# Reshaping a Nanobody Against a PIN Domain Protein

The starting design is a 119-residue nanobody that rests all three of its binding loops, the CDRs, on a largely helical surface of a PIN domain-containing protein from Pseudomonadota.

Target sequence: MRVILDTNILLSGLLSPCGLPARLIDAWLDRRFVLVSHPIQIDEFRTVSRRDKIRNLVRPSEAGRLVNQIAALAEMPSRLPQVQRSRDPRDDFLLALCEAGSADRLVTGDKDDLLSLRHHGASRIVTAATFAKEIDL

Starting nanobody: QVQLAETGGGLVQPGGARTLSCAASESDFDIVAMGWYRQAPGKPRELVAEISGRDIIKYGDSLKGRFTISRDNAANTVNLQMNNLAPEDTALYYCNAAELKGTDLEEYWGQGTQVTVSS

Modelled complex:
Amino acid sequence: MRVILDTNILLSGLLSPCGLPARLIDAWLDRRFVLVSHPIQIDEFRTVSRRDKIRNLVRPSEAGRLVNQIAALAEMPSRLPQVQRSRDPRDDFLLALCEAGSADRLVTGDKDDLLSLRHHGASRIVTAATFAKEIDL
Amino acid sequence: QVQLAETGGGLVQPGGARTLSCAASESDFDIVAMGWYRQAPGKPRELVAEISGRDIIKYGDSLKGRFTISRDNAANTVNLQMNNLAPEDTALYYCNAAELKGTDLEEYWGQGTQVTVSS
């Protein structure tokens, strides 16, 4: 199964080690699914993890370790198609990644605009709780 | 909406000790930090202590190592042990929690519990 974890899921997993997002990251590292990502997502993650309020809640070494694991282990499609479907242009990148990476799932937290689409092509758009249940986590 | 329930305030003599406790209600999102702030009359609200889900602790500059924060993740509870209290510690103490929504933090505040150190 090929899965995109939205940046908010990655950040939540970093900040809260006992939550479902952290358990999804661990399931990925245990090879329970293939993570699809892209350098654009890594840059977004670095930016949000360095915000003043957030950077004080996690060690820089822990954020850097997650980035290095994604860069080394995730599938990274090289070319993204043009997608203009979401009301939030930042989400269009994730939909383009669904196409380029042939994702089965796009997992996101609380993005109502993204979740309301229900799917993008063959990719289902789901919450962390829904996906965790699907993989019997 | 995270709800914060504070206990442990009251009157204490100088040199005494007191433990404040705060429990957070269940939330659909993760609480990634909890802590304590205080506000003395005529002064701005100041950080007392904060603890993250990664056990990163930050104390306010004025506490001189007299206060200790700890948390119980299973109960979503944070405790502040205050030792060697002085009249300067008299303040309204507020519980604070930070919840991650998307990539932004939302903060919640308790009603405050009064600690009064009288000579």

Numbering runs sequentially along each chain, without an antibody scheme. Nothing here has been assayed: the structures and all effects on binding are a model's predictions.

In CDR1, V32 lies against target L15 and L57, and A33 also meets L57. In CDR2, S52 hydrogen-bonds to the backbone of target L57, R54 reaches target L14, P17 and E62, and I56 covers target V58 and R59. CDR3 sets L100, T103 and L105 on the target's helices, while D104 forms a salt bridge with target R51.

Each mutant is built from and compared with the incumbent, the best design so far. Its replacements carry forward only if it becomes the new incumbent.

## V32T, G53D, G102F and L105M

Q: What do V32T, G53D, G102F and L105M do together?

A: The modelled interaction gets far weaker, and no reliable pose emerges. Lost hydrophobic packing or crowding at the former glycines could be responsible, but the effects cannot be separated.

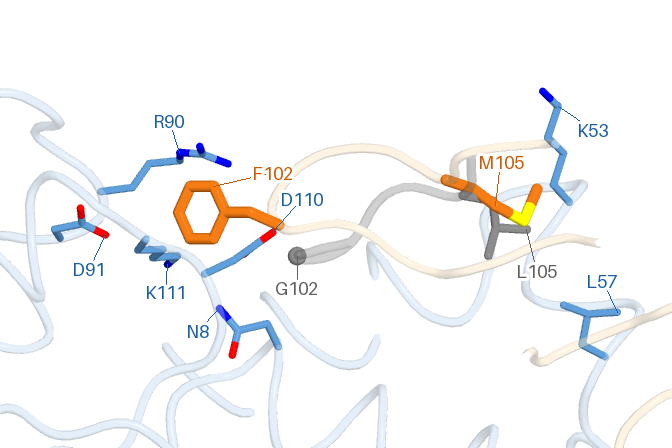
G102F and L105M on the incumbent's pose near target N8, K53 and L57, with old side chains gray, new ones orange and target residues blue. Here and below, any dashes link polar atoms that lie close in one sampled model; the discussion ignores those that don't recur across predictions.

## V32T

Q: How does V32T fare alone?

A: It is predicted to bind worse, with an uncertain pose. Threonine resembles valine in shape, but its hydroxyl probably suits the greasy surface of target L15 and L57 poorly.

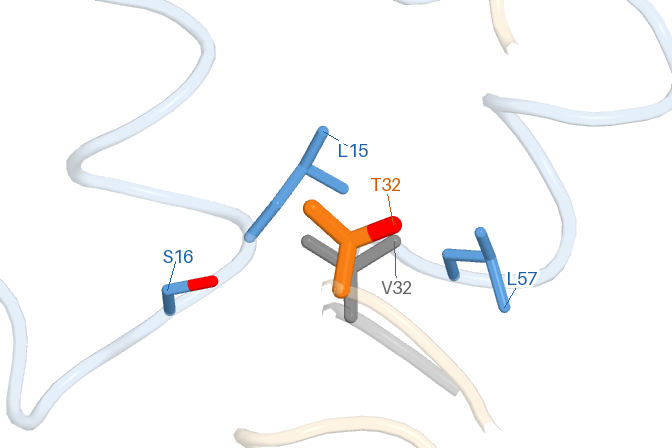
V32T beside target L15, S16 and L57.

## A33W and D104Q

Q: What follows from pairing A33W with D104Q?

A: By the model, this mutant is far less likely to bind, and it cannot be placed reliably. Tryptophan may crowd target L57, while glutamine lacks the charge that pairs with target R51.

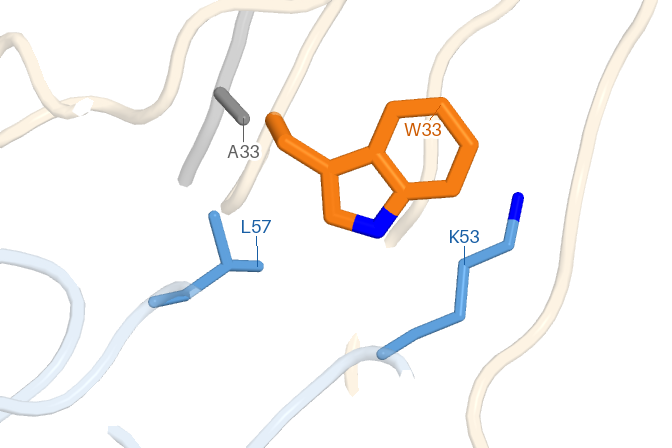
A33W near target K53 and L57.

## F29N, A33P, G53H and L100F

Q: And F29N, A33P, G53H and L100F?

A: They are predicted to destabilize the complex greatly. Binder F29 has no lasting contact to lose, but proline may distort CDR1, and the new rings may crowd target L15. Without a dependable pose, these remain guesses.

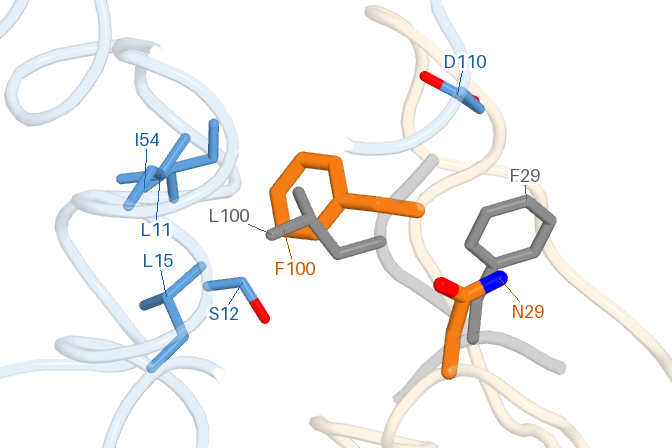
L100F and F29N on the incumbent's pose, with target L11, S12, L15 and D110.

## S52G

Q: What happens when S52G removes a side chain?

A: Predicted binding is about unchanged, so the incumbent stays. The hydrogen bond to target L57 goes, as does binder V32's packing there, while binder E107 meets target K53. That bond seems dispensable, or its loss is offset.

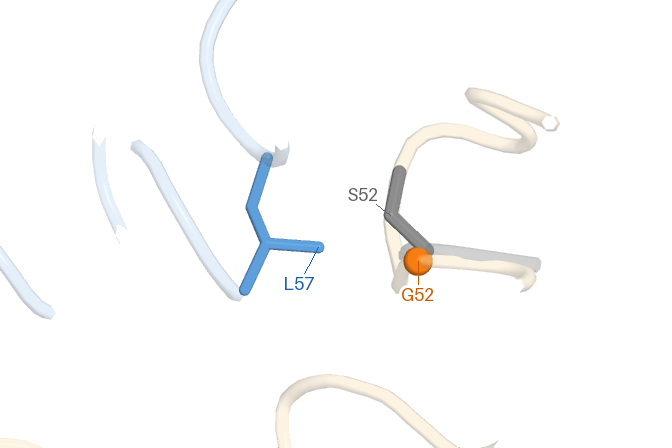
S52G beside target L57.

## R54I and G102E

Q: Where do R54I and G102E lead?

A: The modelled interaction holds roughly level, and neither is kept. Isoleucine gives up arginine's bonds to target L14 and E62 but lies against target P17, L57, V58 and R59, perhaps compensating. Glutamate only grazes target N8 and D110.

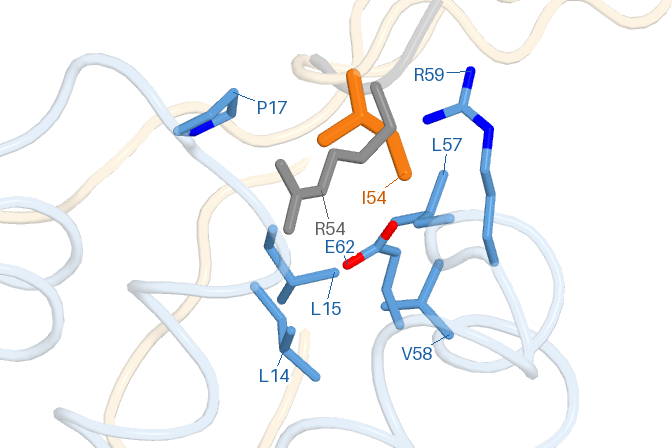
R54I among target L14, P17, V58 and E62.

## R54G and L105D

Q: What about R54G with L105D?

A: The mutant is predicted to bind worse. Glycine trades arginine's contacts for a backbone hydrogen bond with target L15. Aspartate gains a salt bridge with target R51 but leaves target K53. The new polar contacts apparently fail to repay the losses.

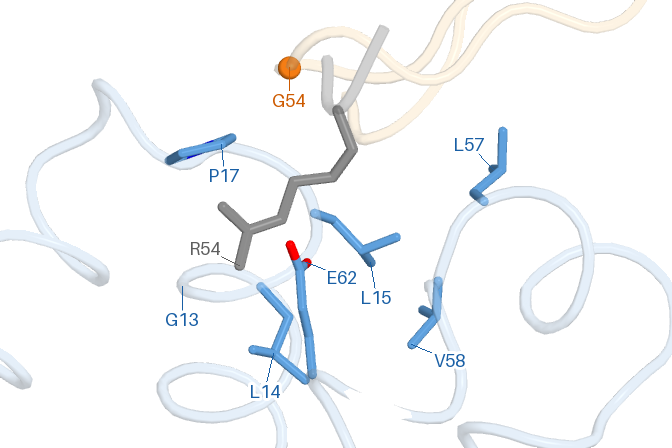
R54G near target L14, L15, P17 and E62.

## D104R

Q: What does reversing a charge with D104R do?

A: The modelled interaction weakens. The salt bridge switches from target R51 to target D110, and binder V32 and S52 lose their hold on target L57. The new pairing may pull the nanobody out of position.

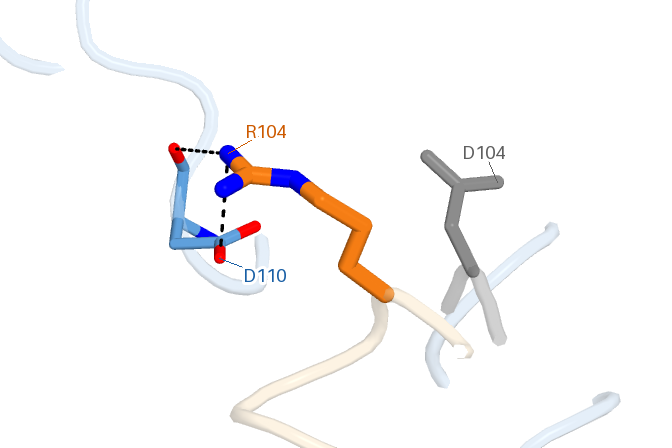
D104R and target D110, with the incumbent laid onto the mutant's pose.

## A33I and I56T

Q: How do A33I and I56T affect the complex?

A: They are predicted to destabilize it. The new isoleucine adds contact with target K53, but threonine leaves target V58 and R59 for L57, which binder V32 and S52 release. This rearrangement may be the cost.

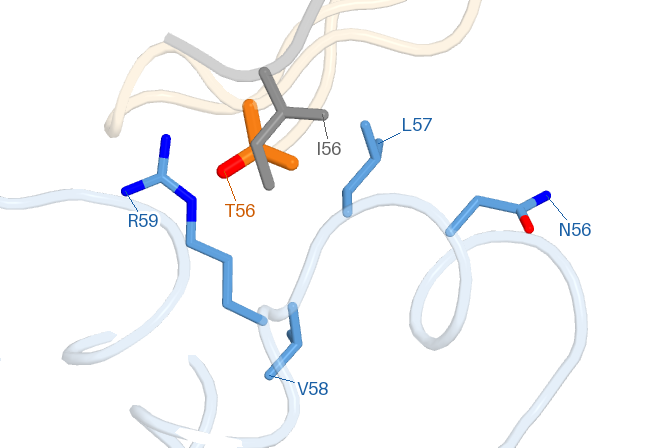
I56T beside target N56, L57, V58 and R59.

## S52T

Q: Does the extra methyl group of S52T matter?

A: Yes: predicted binding is far worse, and no trustworthy pose remains. Since glycine is tolerated here, a branched side chain probably lacks room against target L57.

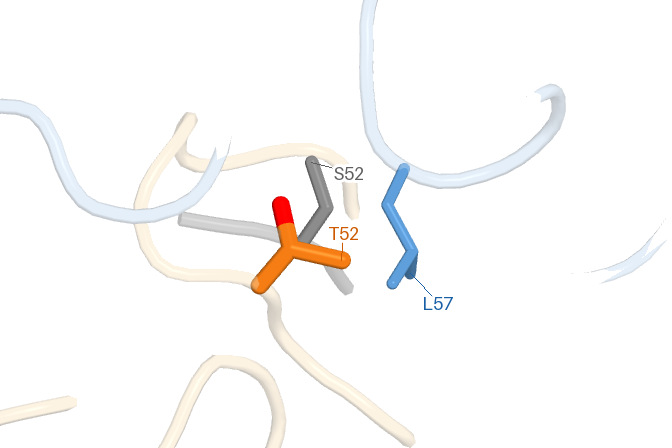
S52T next to target L57.

## K101Y and T103L

Q: What comes of K101Y and T103L?

A: The modelled interaction gets far stronger, making this the incumbent. Leucine keeps the backbone hydrogen bond to target R51 and the packing against target N8 and V48, while exchanging target L11 for T7. Tyrosine, replacing an unengaged lysine, merely brushes target D112. Binder R54 also gains contacts with target V58 and R59. Better hydrophobic filling by leucine is plausible, but neither replacement is tested alone.

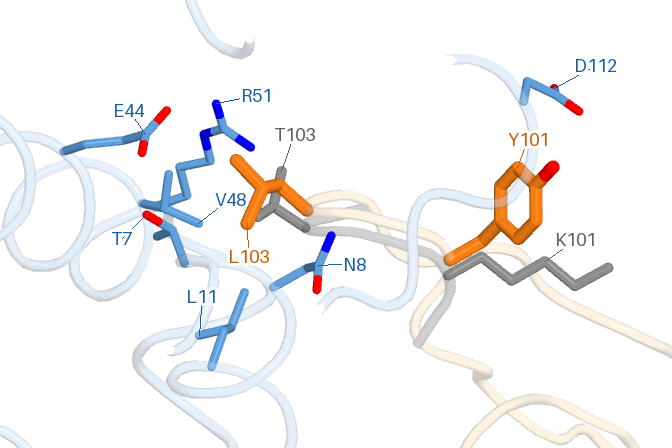
T103L and K101Y with target T7, N8, V48, R51 and D112.

## R54K

Q: R54K preserves the charge; how does it fare?

A: The mutant is far less likely to bind, by the model. Arginine hydrogen-bonds with target G13, L14 and R59, touches P17 and V58, and pairs with E62. Lysine retains only P17, so charge alone appears insufficient.

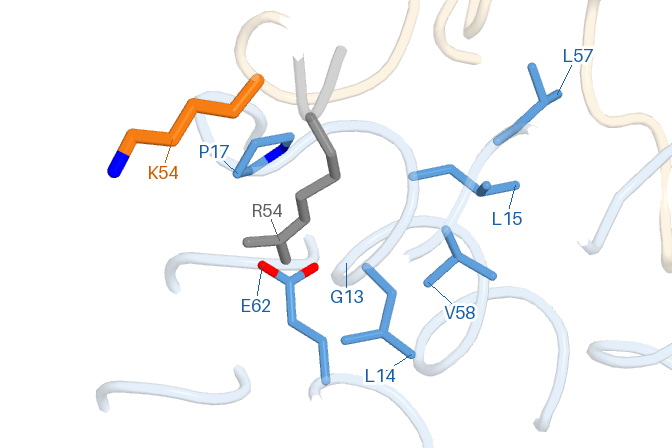
R54K among target G13, L14, P17 and E62.

## A33M and L105G

Q: What is the effect of A33M with L105G?

A: The pair is predicted to destabilize the complex severely, leaving its arrangement uncertain. Methionine may crowd target L57, and glycine has no side chain to cover target K53 and I54.

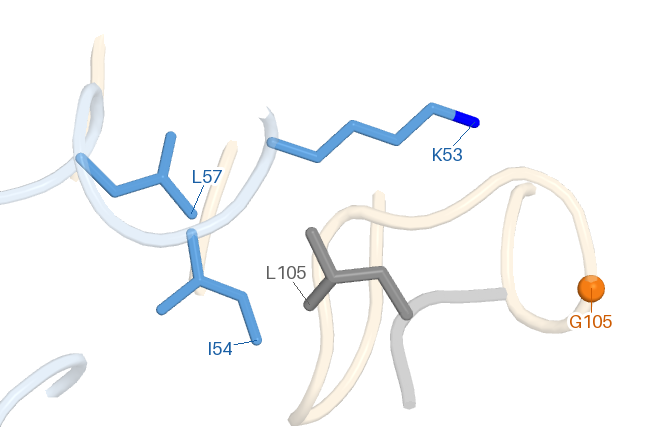
L105G on the incumbent's pose near target K53, I54 and L57.

## D30P

Q: What does D30P do in CDR1?

A: It is predicted to bind better and becomes the incumbent. Aspartate hydrogen-bonds to target S12 and rests on S16, whereas proline only skims both. The contacts do not explain the gain, though proline may stiffen the loop in a useful shape.

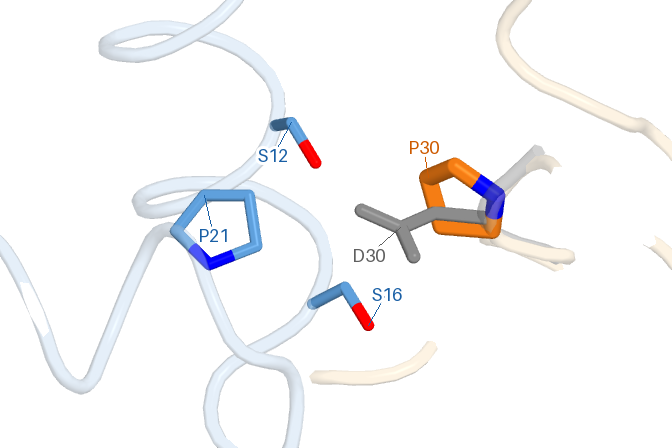
D30P near target S12, S16 and P21.

## V32L, R54G, L100I and L105S

Q: How about V32L, R54G, L100I and L105S together?

A: The modelled interaction becomes much weaker, with no settled pose. Arginine's network and leucine's cover over target K53 and I54 are removed, while the side chains meeting target L15 change shape. Any of these could contribute.

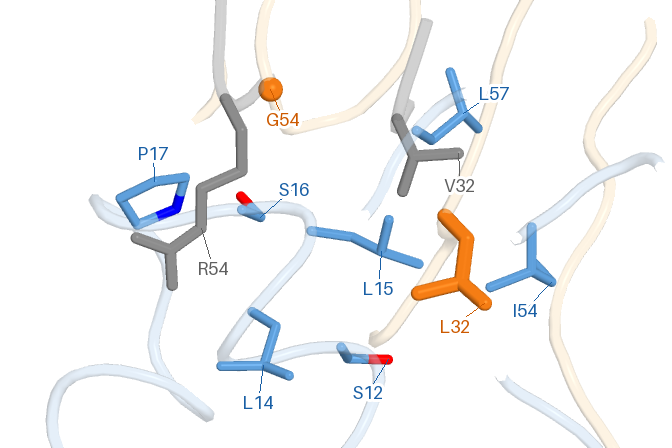
R54G and V32L with target L14, L15, P17 and L57.

## R54W

Q: What happens when R54W introduces an aromatic ring?

A: Predicted binding is far worse. Tryptophan keeps the hydrogen bond to target L14 and packs broadly, but loses the bonds to target G13 and R59 and the salt bridge with E62. Those losses may matter in this setting.

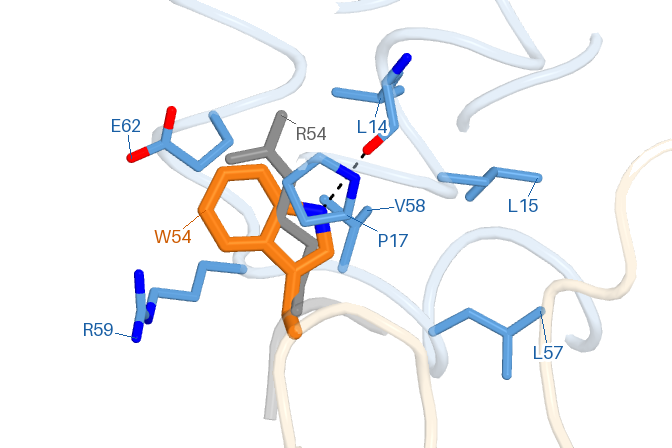
R54W among target L14, P17, V58, R59 and E62.

## G53A, R54W, Y101L and G102K

Q: And if R54W arrives with G53A, Y101L and G102K?

A: The set is predicted to stabilize the complex, and all four enter the incumbent. Alanine meets target S16, tryptophan lies on target L15, P17 and V58, and binder P30 settles against target S12, S16 and P21. Lysine's backbone hydrogen-bonds to target N8, which glycine only grazed, while leucine makes little contact. Since R54W alone is unfavorable, its companions presumably change its fit or outweigh its cost.

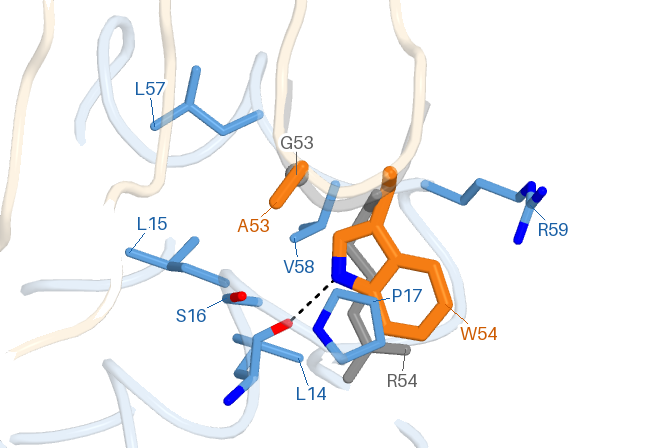
R54W and G53A beside target L14, L15, S16, P17 and V58.

## P30G, W54R, L100W and K102S

Q: Where do P30G, W54R, L100W and K102S take the design?

A: By the model, it becomes less likely to bind. Arginine recovers its network, the new tryptophan reaches target V48 and I54, and serine keeps the backbone bond to target N8. However, proline's packing disappears, as do the contacts of binder A53 with target S16 and binder D28 with target K111. A looser CDR1 may be part of the reason.

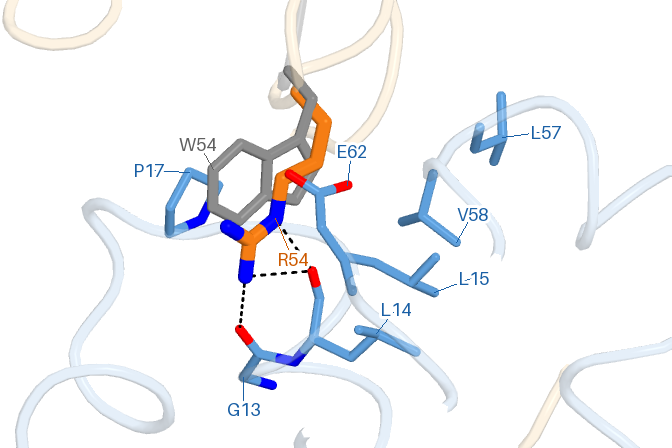
W54R among target G13, L14, P17, V58 and E62.

## What this target wants

The best design carries D30P, G53A, R54W, K101L, G102K and T103L, and is predicted to bind far better than the start, with a confidently modelled interface.

Its sequence: QVQLAETGGGLVQPGGARTLSCAASESDFPIVAMGWYRQAPGKPRELVAEISAWDIIKYGDSLKGRFTISRDNAANTVNLQMNNLAPEDTALYYCNAAELLKLDLEEYWGQGTQVTVSS

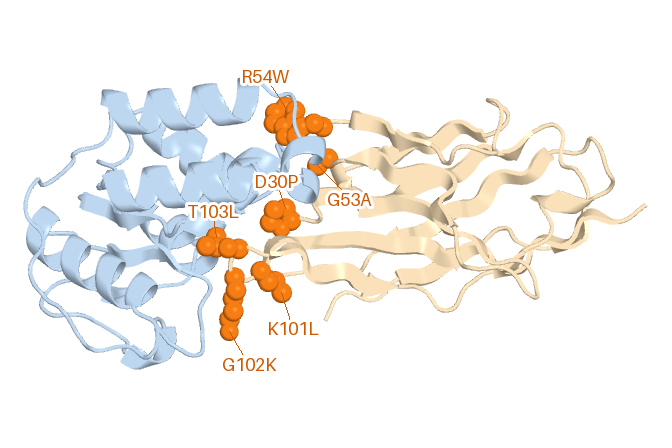
The whole complex, with the target pale blue, the binder pale orange and side chains that differ from the start as orange spheres.

The predictions favor hydrophobic side chains at binder positions 32, 56, 100, 103 and 105, covering target L11, L15, V48, I54, L57 and V58, supported by CDR3 backbone hydrogen bonds to target N8 and R51. They also favor proline at binder position 30 and serine or glycine at 52. Alanine is the safest choice at 33, although alternatives appear only in combinations.

Binder position 54 depends on context: arginine is favored over lysine or tryptophan as single swaps, yet tryptophan serves in the design that also has A53, L101 and K102.

The predictions discourage threonine at binder positions 32 and 52, arginine at 104 and, less certainly, giving up leucine at 105. Even a conservative replacement can be costly here, and a new contact is worth weighing against what it displaces elsewhere.